Researcher: How can a nanobody cover a patch of leucine, isoleucine and methionine side chains while satisfying the backbone groups and charges among them? The target is a PilZ domain-containing protein from Geobacteraceae.

Target sequence: MYKEKRNFARLALHAKANIHVDDEMVEAEVENLSMKGVFVTSARKMEIEDKVSVTIYHTLTPQILCDLKAKVVRVTDRGMGLQFEKTLLD

Starting nanobody: QVKLEESGGGLVQAGGSLRLSCAASGRTSSIFVVGWFRQTPGKERELVAAIFWNLPLTHYADSVKGRFTISRDNAKSTVYLQMNSLKPEDTAVYYCAAFGKTGGYEYWGPGTQVTVSS

Computed backbone of the complex, before any changes:
């Protein structure tokens, strides 16, 4: 029950993420975004605890929404959840 | 460099309303999020509400949900905090702050006093 207040908000807007780890880059679709993290849909996944750099941008009006360091905290068949290393709330 | 300046604070009776404004100037393209914080003497600042600079995606502290609304007008480079149903416990100095590319709330306004009398 407590998880509902910590869930990421689902975006109605089209947003994409470029996720970088070492020399690799993954392009992914943003499924939801919050002040604490992001869930992306992607065929390519990384490992839980991987540290990544993530740039999130709006595809209709090319604007960077955030550009932050994050950690992979969830991996599913559809994609992965990233937790920002510094939350946008602190 | 980003400069932030709050306005709209003052004295109000319990149950009343105030609207705070946070005007941003300078390199506002570096802003990811604007947050409103409040502080009473002897306590740490606490986050009240936050909004993405380029999305209407918001967050609220539990103590203000349903009473406060954060919003933005990017044409004016301004973020607002509408405070309704004010309580004496809402008395504090309110600061706006900008979270940007350096990975933290680096830019802060000077603050505006809100005093709610019973």
């Amino acid at each position: 029950m407590y998880k509902e207040k910590r869930n990421f908000a689902r975006l109605a807007l089209h947003a994409k993420a470029n996720i970088h780890v070492d020399d690799e880059m993954v392009e992914a679709e943003v499924e939801n975004l919050s002040m604490k993290g992001v869930f992306v849909t992607s065929a390519r996944k990384m490992e839980i605890e991987d540290k990544v750099s993530v740039t999130i941008y709006h595809t209709l009006t090319p604007q960077i929404l955030c550009d932050l360091k994050a950690k992979v905290v969830r991996v599913t068949d559809r994609g992965m959840g990233l937790q920002f290393e510094k939350t946008l709330l602190d | 460099q980003v400069k932030l300046e709050e306005s709209g604070g003052g004295l109000v009776q319990a149950g009343g309303s105030l609207r705070l404004s946070c005007a941003a100037s300078g390199r506002t393209s570096s802003i990811f999020v604007v947050g409103w914080f409040r502080q009473t003497p002897g306590k740490e600042r606490e986050l009240v509400a936050a909004i993405f600079w380029n999305l209407p995606l918001t967050h609220y502290a539990d103590s203000v949900k349903g009473r406060f609304t954060i919003s933005r007008d990017n044409a004016k480079s301004t973020v607002y905090l509408q405070m309704n149903s004010l309580k004496p416990e809402d008395t504090a100095v309110y600061y706006c702050a900008a979270f940007g590319k350096t990975g933290g709330y680096e830019y802060w306004g000077p603050g505006t006093q809100v005093t709610v009398s019973s």

Modeller: All structures and outcomes here are computed predictions, with none measured at the bench. Numbering is sequential along each chain, without an antibody scheme. Replacements are always in the binder, and each design is compared with the working design, the best so far.

Researcher: What about H59Y, F99S and G103E? The binder's His59 rests on target Met35 and Leu89, Phe99 on Leu68 and Leu88, and Gly103 hydrogen-bonds through its backbone to Lys86.

Modeller: Together they are predicted to be severely damaging, leaving no reliable pose. Serine probably leaves the target leucines uncovered, but any of the three could contribute.

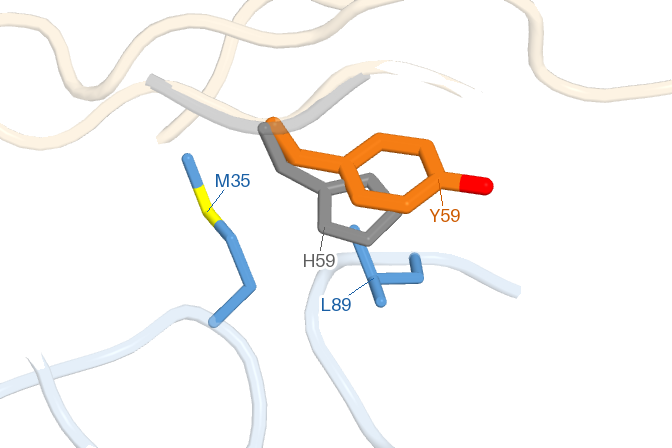
H59Y overlaid on the earlier pose near target Met35 and Leu89, with the old side chain gray, the new one orange and target residues blue. In every panel, a dashed line is a polar contact in that particular model; a bond that most other predictions lack is treated as absent in the text.

Researcher: And F32L, G103S and Y105K?

Modeller: Phe32 in CDR1 lies along target Ile64 to Asp67, and Gly103 bonds to Lys86. Tyr105 covers target Leu88 to Asp90, hydrogen-bonding to the Leu88 backbone. The design underperforms in silico, and its placement is uncertain. Removing both rings may cost too much packing.

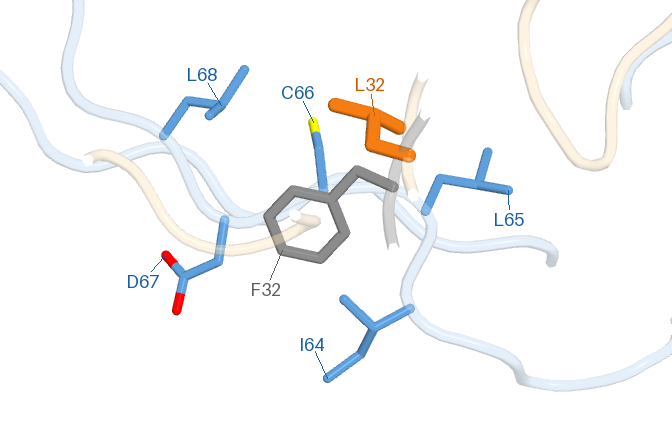
F32L beside target Ile64 to Leu68.

Researcher: I51L, N54S and L57R all sit in CDR2. Ile51 grazes target Met35, Asn54 brushes Gln63 to Leu65, and Leu57 contacts Leu33.

Modeller: These are expected to reduce affinity sharply, and no convincing complex emerges. A charged arginine against target Leu33 is a plausible cause, though it is not isolated.

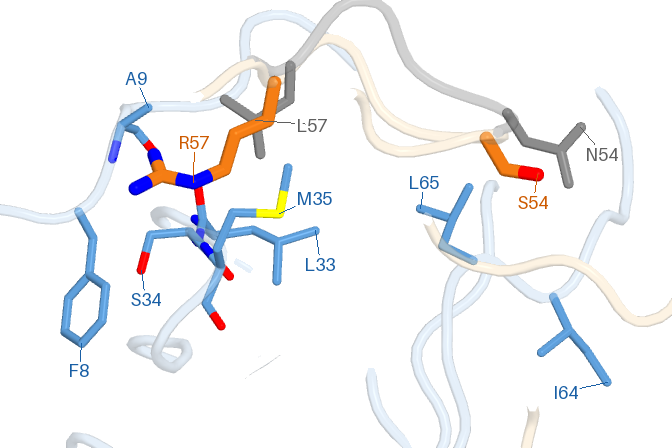
L57R and N54S overlaid on the earlier pose near target Leu33, Ile64 and Leu65.

Researcher: How do A50M and F99K fare? Ala50 sits against target Met35, and Phe99 against Leu68 and Leu88.

Modeller: They are expected to hurt badly, with no dependable pose. Methionine may crowd a space that fits alanine, while lysine brings charge to a greasy surface.

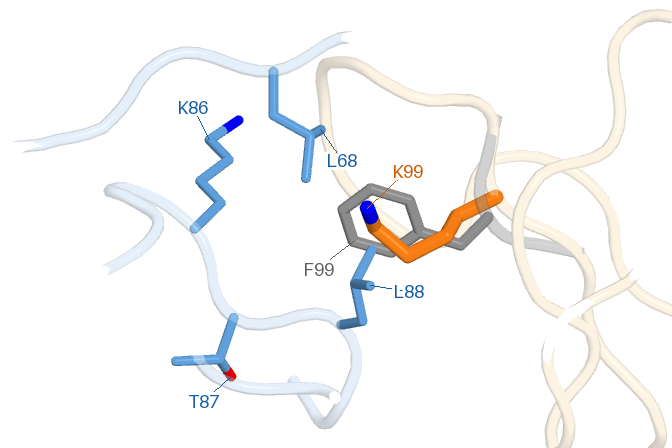
F99K overlaid on the earlier pose near target Leu68 and Leu88.

Researcher: Take I51F, F52L and L55E. Ile51 only skims target Met35, but Phe52 meets Leu33, Met35 and Leu88, and Leu55 meets Leu13 and Leu65.

Modeller: The modelled interface deteriorates greatly and has no clear arrangement. Shrinking the ring and placing a carboxylate between leucines could both weaken hydrophobic packing.

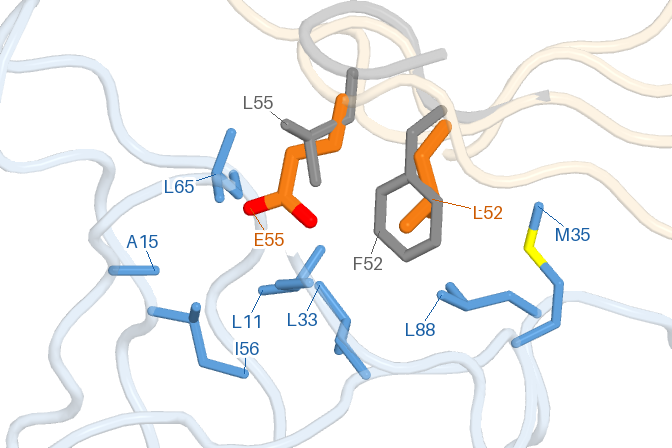
F52L and L55E overlaid on the earlier pose near target Leu33, Met35 and Leu65.

Researcher: What of I51Q, H59Y and Y105D? Ile51 and His59 adjoin target Met35, His59 also reaches Leu89, and Tyr105 spans Leu88 to Asp90.

Modeller: The combination is predicted to be damaging. Gln51 still grazes target Met35, Tyr59 keeps Met35 but loses Leu89, and Asp105 finds no lasting partner. The binder shifts, gaining some contacts but pulling Phe52 off target Leu88 and Leu57 off Leu33. Lost nonpolar cover may explain it.

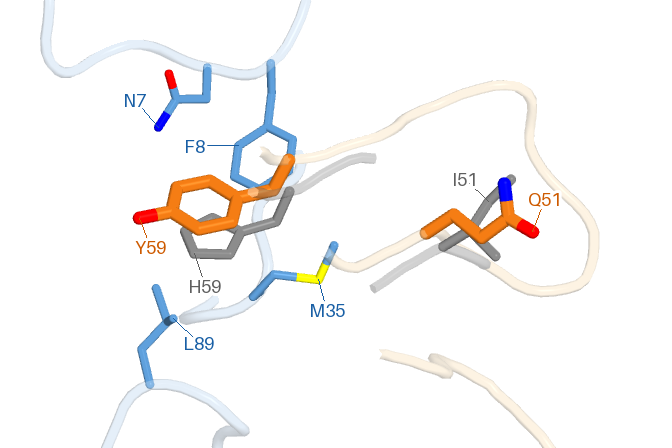
H59Y and I51Q near target Met35 and Leu89.

Researcher: And A50M with H59F? Both original residues touch target Met35, and His59 touches Leu89 too.

Modeller: This pair underperforms by a wide margin in silico, without a trustworthy pose. Space around target Met35 may be limited, although neither replacement appears alone. The working design is still the starting one.

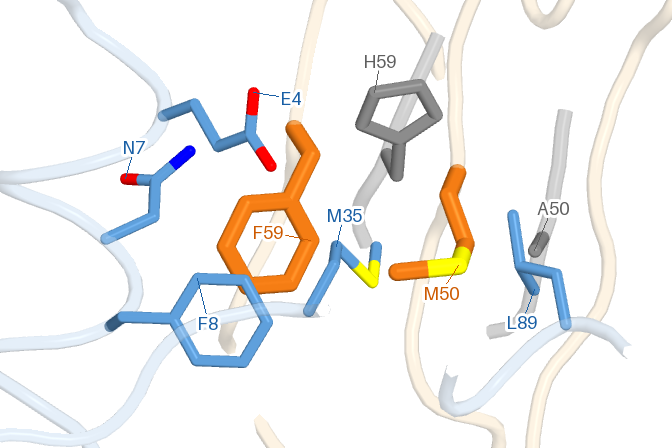
H59F and A50M near target Met35 and Leu89.

Researcher: What does N54F do alone? Asn54 makes only glancing contact with target Gln63, Ile64 and Leu65.

Modeller: It is expected to enhance affinity and enters the working design. Phe54 lies against target Gln63 and Leu65, probably burying surface that asparagine leaves exposed. The binder's Lys101 gains hydrogen bonds to the backbone of target Ile64 and Asp67. Phe32 trades target Asp67 for Leu88, and Gly103 loses its bond to Lys86.

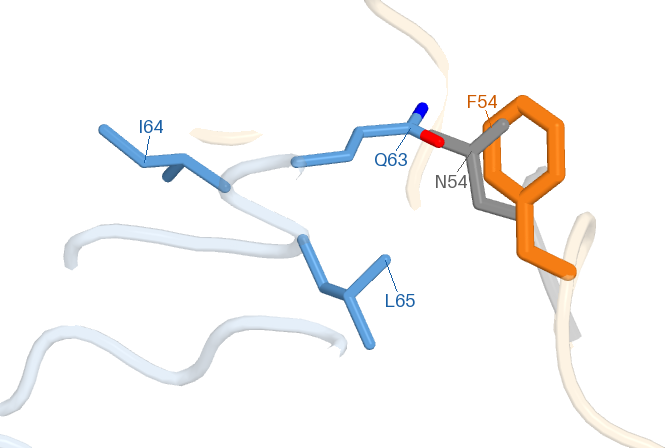
N54F beside target Gln63, Ile64 and Leu65.

Researcher: Consider L57I and E106K. Leu57 contacts target Leu33, while Glu106 in CDR3 has no consistent partner.

Modeller: The modelled interface improves, and both are carried forward. Ile57 reaches target Leu13 as well as Leu33. Lys106 rests on target Leu88 and hydrogen-bonds to the backbone of Leu88 and Asp90. Its amine can donate to carbonyls, which glutamate cannot, though either replacement may supply the gain. The binder's Phe37 also takes up target Leu88 as Phe32 and Phe52 leave it.

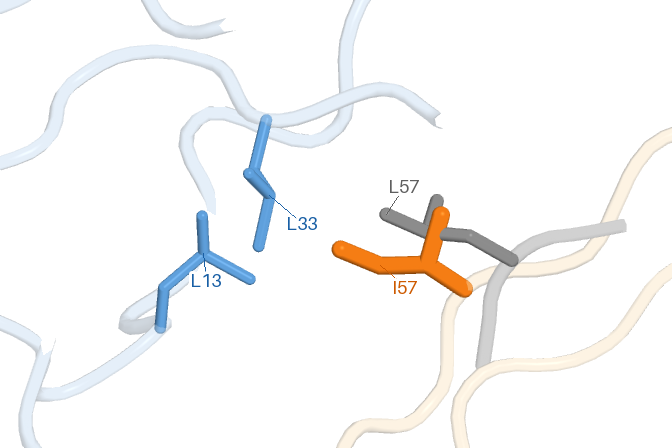
L57I beside target Leu13 and Leu33.

Researcher: What about F52Q, L55W and A98F? Phe52 now covers target Leu33 to Met35, Leu55 touches Leu65, and Ala98 just brushes Leu88.

Modeller: They are predicted to be highly damaging, and the binder has no well-defined placement. Glutamine gives up an aromatic surface, and the two larger rings may not fit.

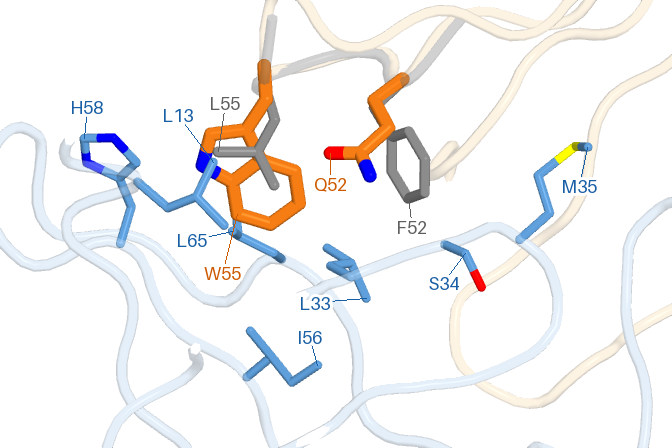
L55W and F52Q overlaid on the earlier pose near target Leu33, Met35 and Leu65.

Researcher: And F99H with K101R?

Modeller: Phe99 contacts target Leu68 and Lys86 to Leu88. Lys101 runs along target Ile64 to Cys66, bonding to the backbone of Ile64 and Asp67. A large reduction in affinity is expected. The pose moves, His99 keeps only target Leu88, and Arg101 forms a salt bridge with Asp67 but loses the backbone bonds. That charge pair apparently cannot make up for the losses.

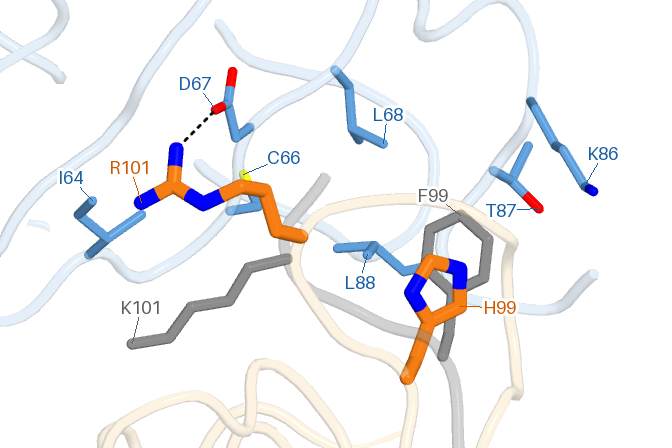
K101R and F99H near target Ile64, Asp67 and Leu88.

Researcher: K106P replaces the lysine bonded to the backbone of target Leu88 and Asp90. What follows?

Modeller: It is expected to hurt. Pro106 holds no stable contact, and the binder's Phe99 slips off target Lys86 and Thr87. Proline cannot donate hydrogen bonds and constrains the chain, so the lysine probably helps secure this end of the interface.

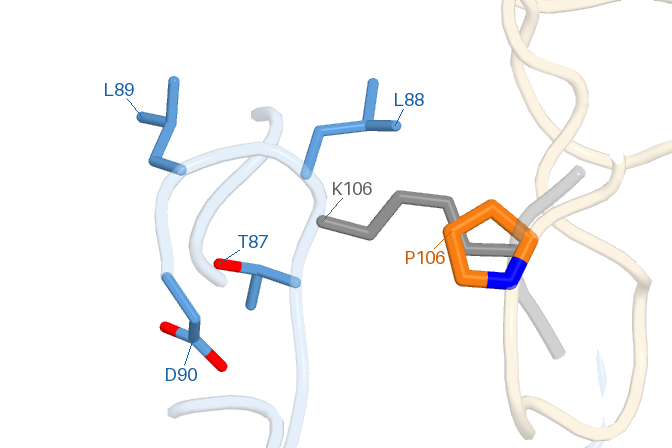
K106P beside target Thr87 to Asp90.

Researcher: How about L55N and G103N? Leu55 rests on target Leu65, and Gly103 now skims Asp67 and Leu68.

Modeller: In silico, this underperforms the working design. Asn55 meets target Leu13 instead of Leu65, Asn103 has no regular partner, and Ile57 loses target Leu33. A polar amide probably suits this leucine cluster poorly.

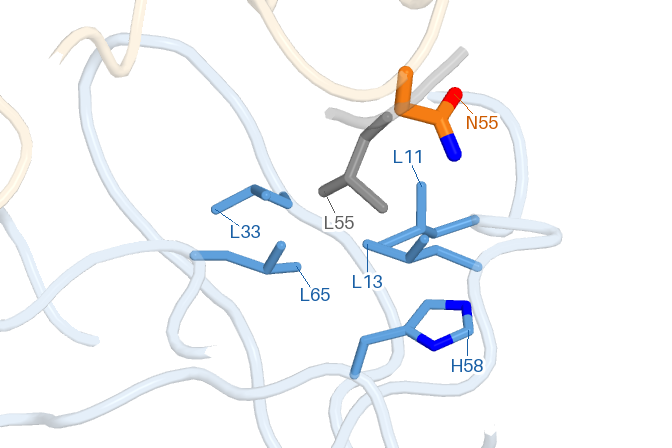
L55N near target Leu13, Leu33 and Leu65.

Researcher: And L55P alone, at that same contact with target Leu65?

Modeller: The modelled interface deteriorates severely. Pro55 makes no sustained contact, the pose shifts, and Ile57 again leaves target Leu33. Proline may both lack the reach and distort CDR2.

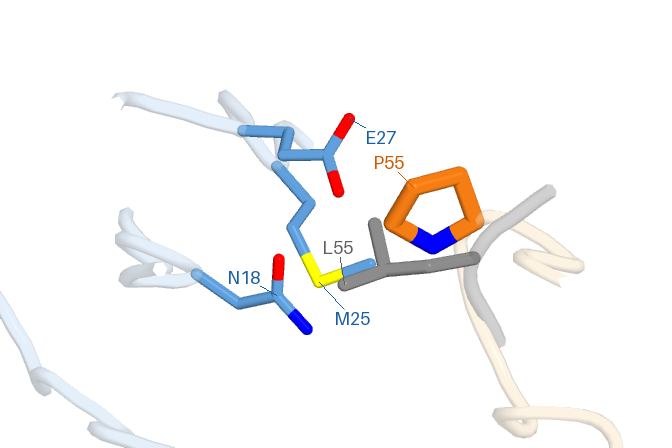
L55P with the earlier binder overlaid on the new pose, near target Asn18, Met25 and Glu27.

Researcher: Take F99L, T102R and Y105K. Phe99 touches target Leu68 and Lys86 to Leu88, Thr102 grazes Asp67 and Leu68, and Tyr105 by now has no persistent contact.

Modeller: The set is predicted to be advantageous and joins the working design. Leu99 keeps target Thr87 and Leu88, Arg102 forms a salt bridge with Asp67, and Lys105 remains unengaged. Phe32 gains target Phe84, and Leu55 regains Leu13. Adding a charge pair while keeping Lys101 and a nonpolar residue at 99 may be the benefit, but the shares cannot be separated.

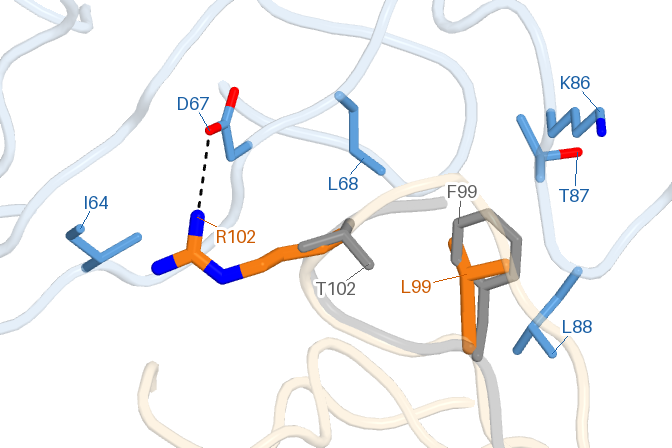
F99L and T102R near target Asp67, Thr87 and Leu88.

Researcher: What happens with F32V and V34P? Phe32 nestles among target Leu33, Leu65, Cys66, Leu68 and Phe84, and the binder's Val34 lightly touches Leu88.

Modeller: They are expected to reduce affinity. Val32 retains only target Cys66 and Leu68, Pro34 still grazes Leu88, and the pose shifts. Valine seems too small for this pocket, and proline may disturb the binder's backbone.

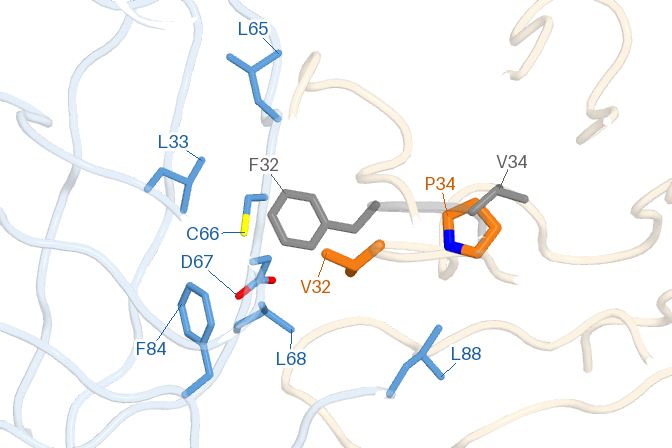
F32V and V34P near target Cys66, Leu68, Phe84 and Leu88.

Researcher: And P56Q with K106H? Pro56 brushes target Ala12, and Lys106 bonds to the backbone of Leu88 and Asp90.

Modeller: The pair is expected to hurt. Gln56 has no firm contact, and Phe32 loses target Leu33. His106 bonds to the backbone of target Thr87 and Leu88 and lies against Leu88 and Asp90. With so much retained, the contacts do not clearly explain the decline.

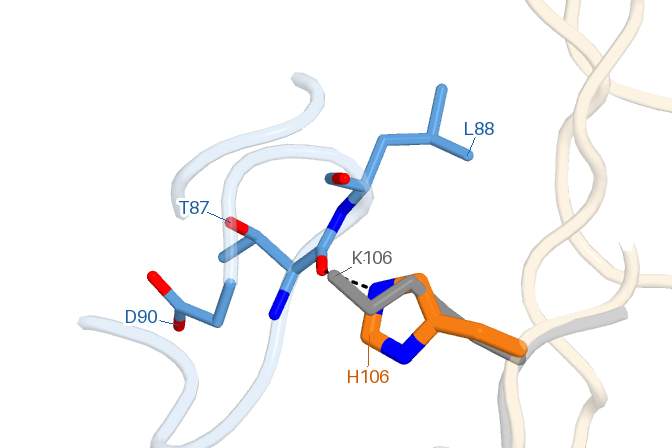
K106H beside target Thr87, Leu88 and Asp90.

Researcher: Which design is best overall?

Modeller: The one carrying N54F, L57I, F99L, T102R, Y105K and E106K. It far outperforms the start in silico, with a confidently predicted interface.

Final nanobody: QVKLEESGGGLVQAGGSLRLSCAASGRTSSIFVVGWFRQTPGKERELVAAIFWFLPITHYADSVKGRFTISRDNAKSTVYLQMNSLKPEDTAVYYCAALGKRGGKKYWGPGTQVTVSS

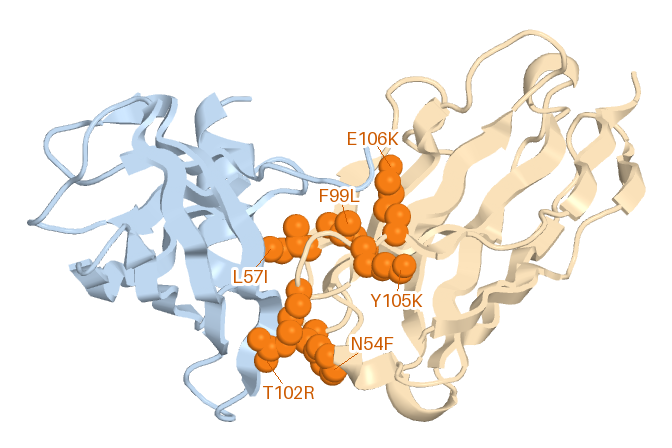
The whole final complex, with the target pale blue, the binder pale orange and side chains that differ from the start as orange spheres.

Researcher: What does this target want from a binder?

Modeller: The predictions favor a hydrophobic core. The binder's Phe32 fills the pocket around target Leu68 and Phe84, Phe52 covers Leu33 to Met35, and Phe54 covers Gln63 and Leu65. Aliphatic Leu55 and Ile57 share target Leu13, and Leu99 meets Leu88. Framework Phe37 and Leu47 cover target Leu89, while Ala50 and His59 adjoin Met35.

Around that core they favor long, positive side chains: Lys101 and Lys106 for the target's backbone, and Arg102 for its Asp67. They disfavor proline at binder positions 55 and 106. More tentatively, since these replacements come in groups, they argue against smaller residues at 32 and 52, extra bulk at 50, and polar or charged side chains at 55, 57 and 99.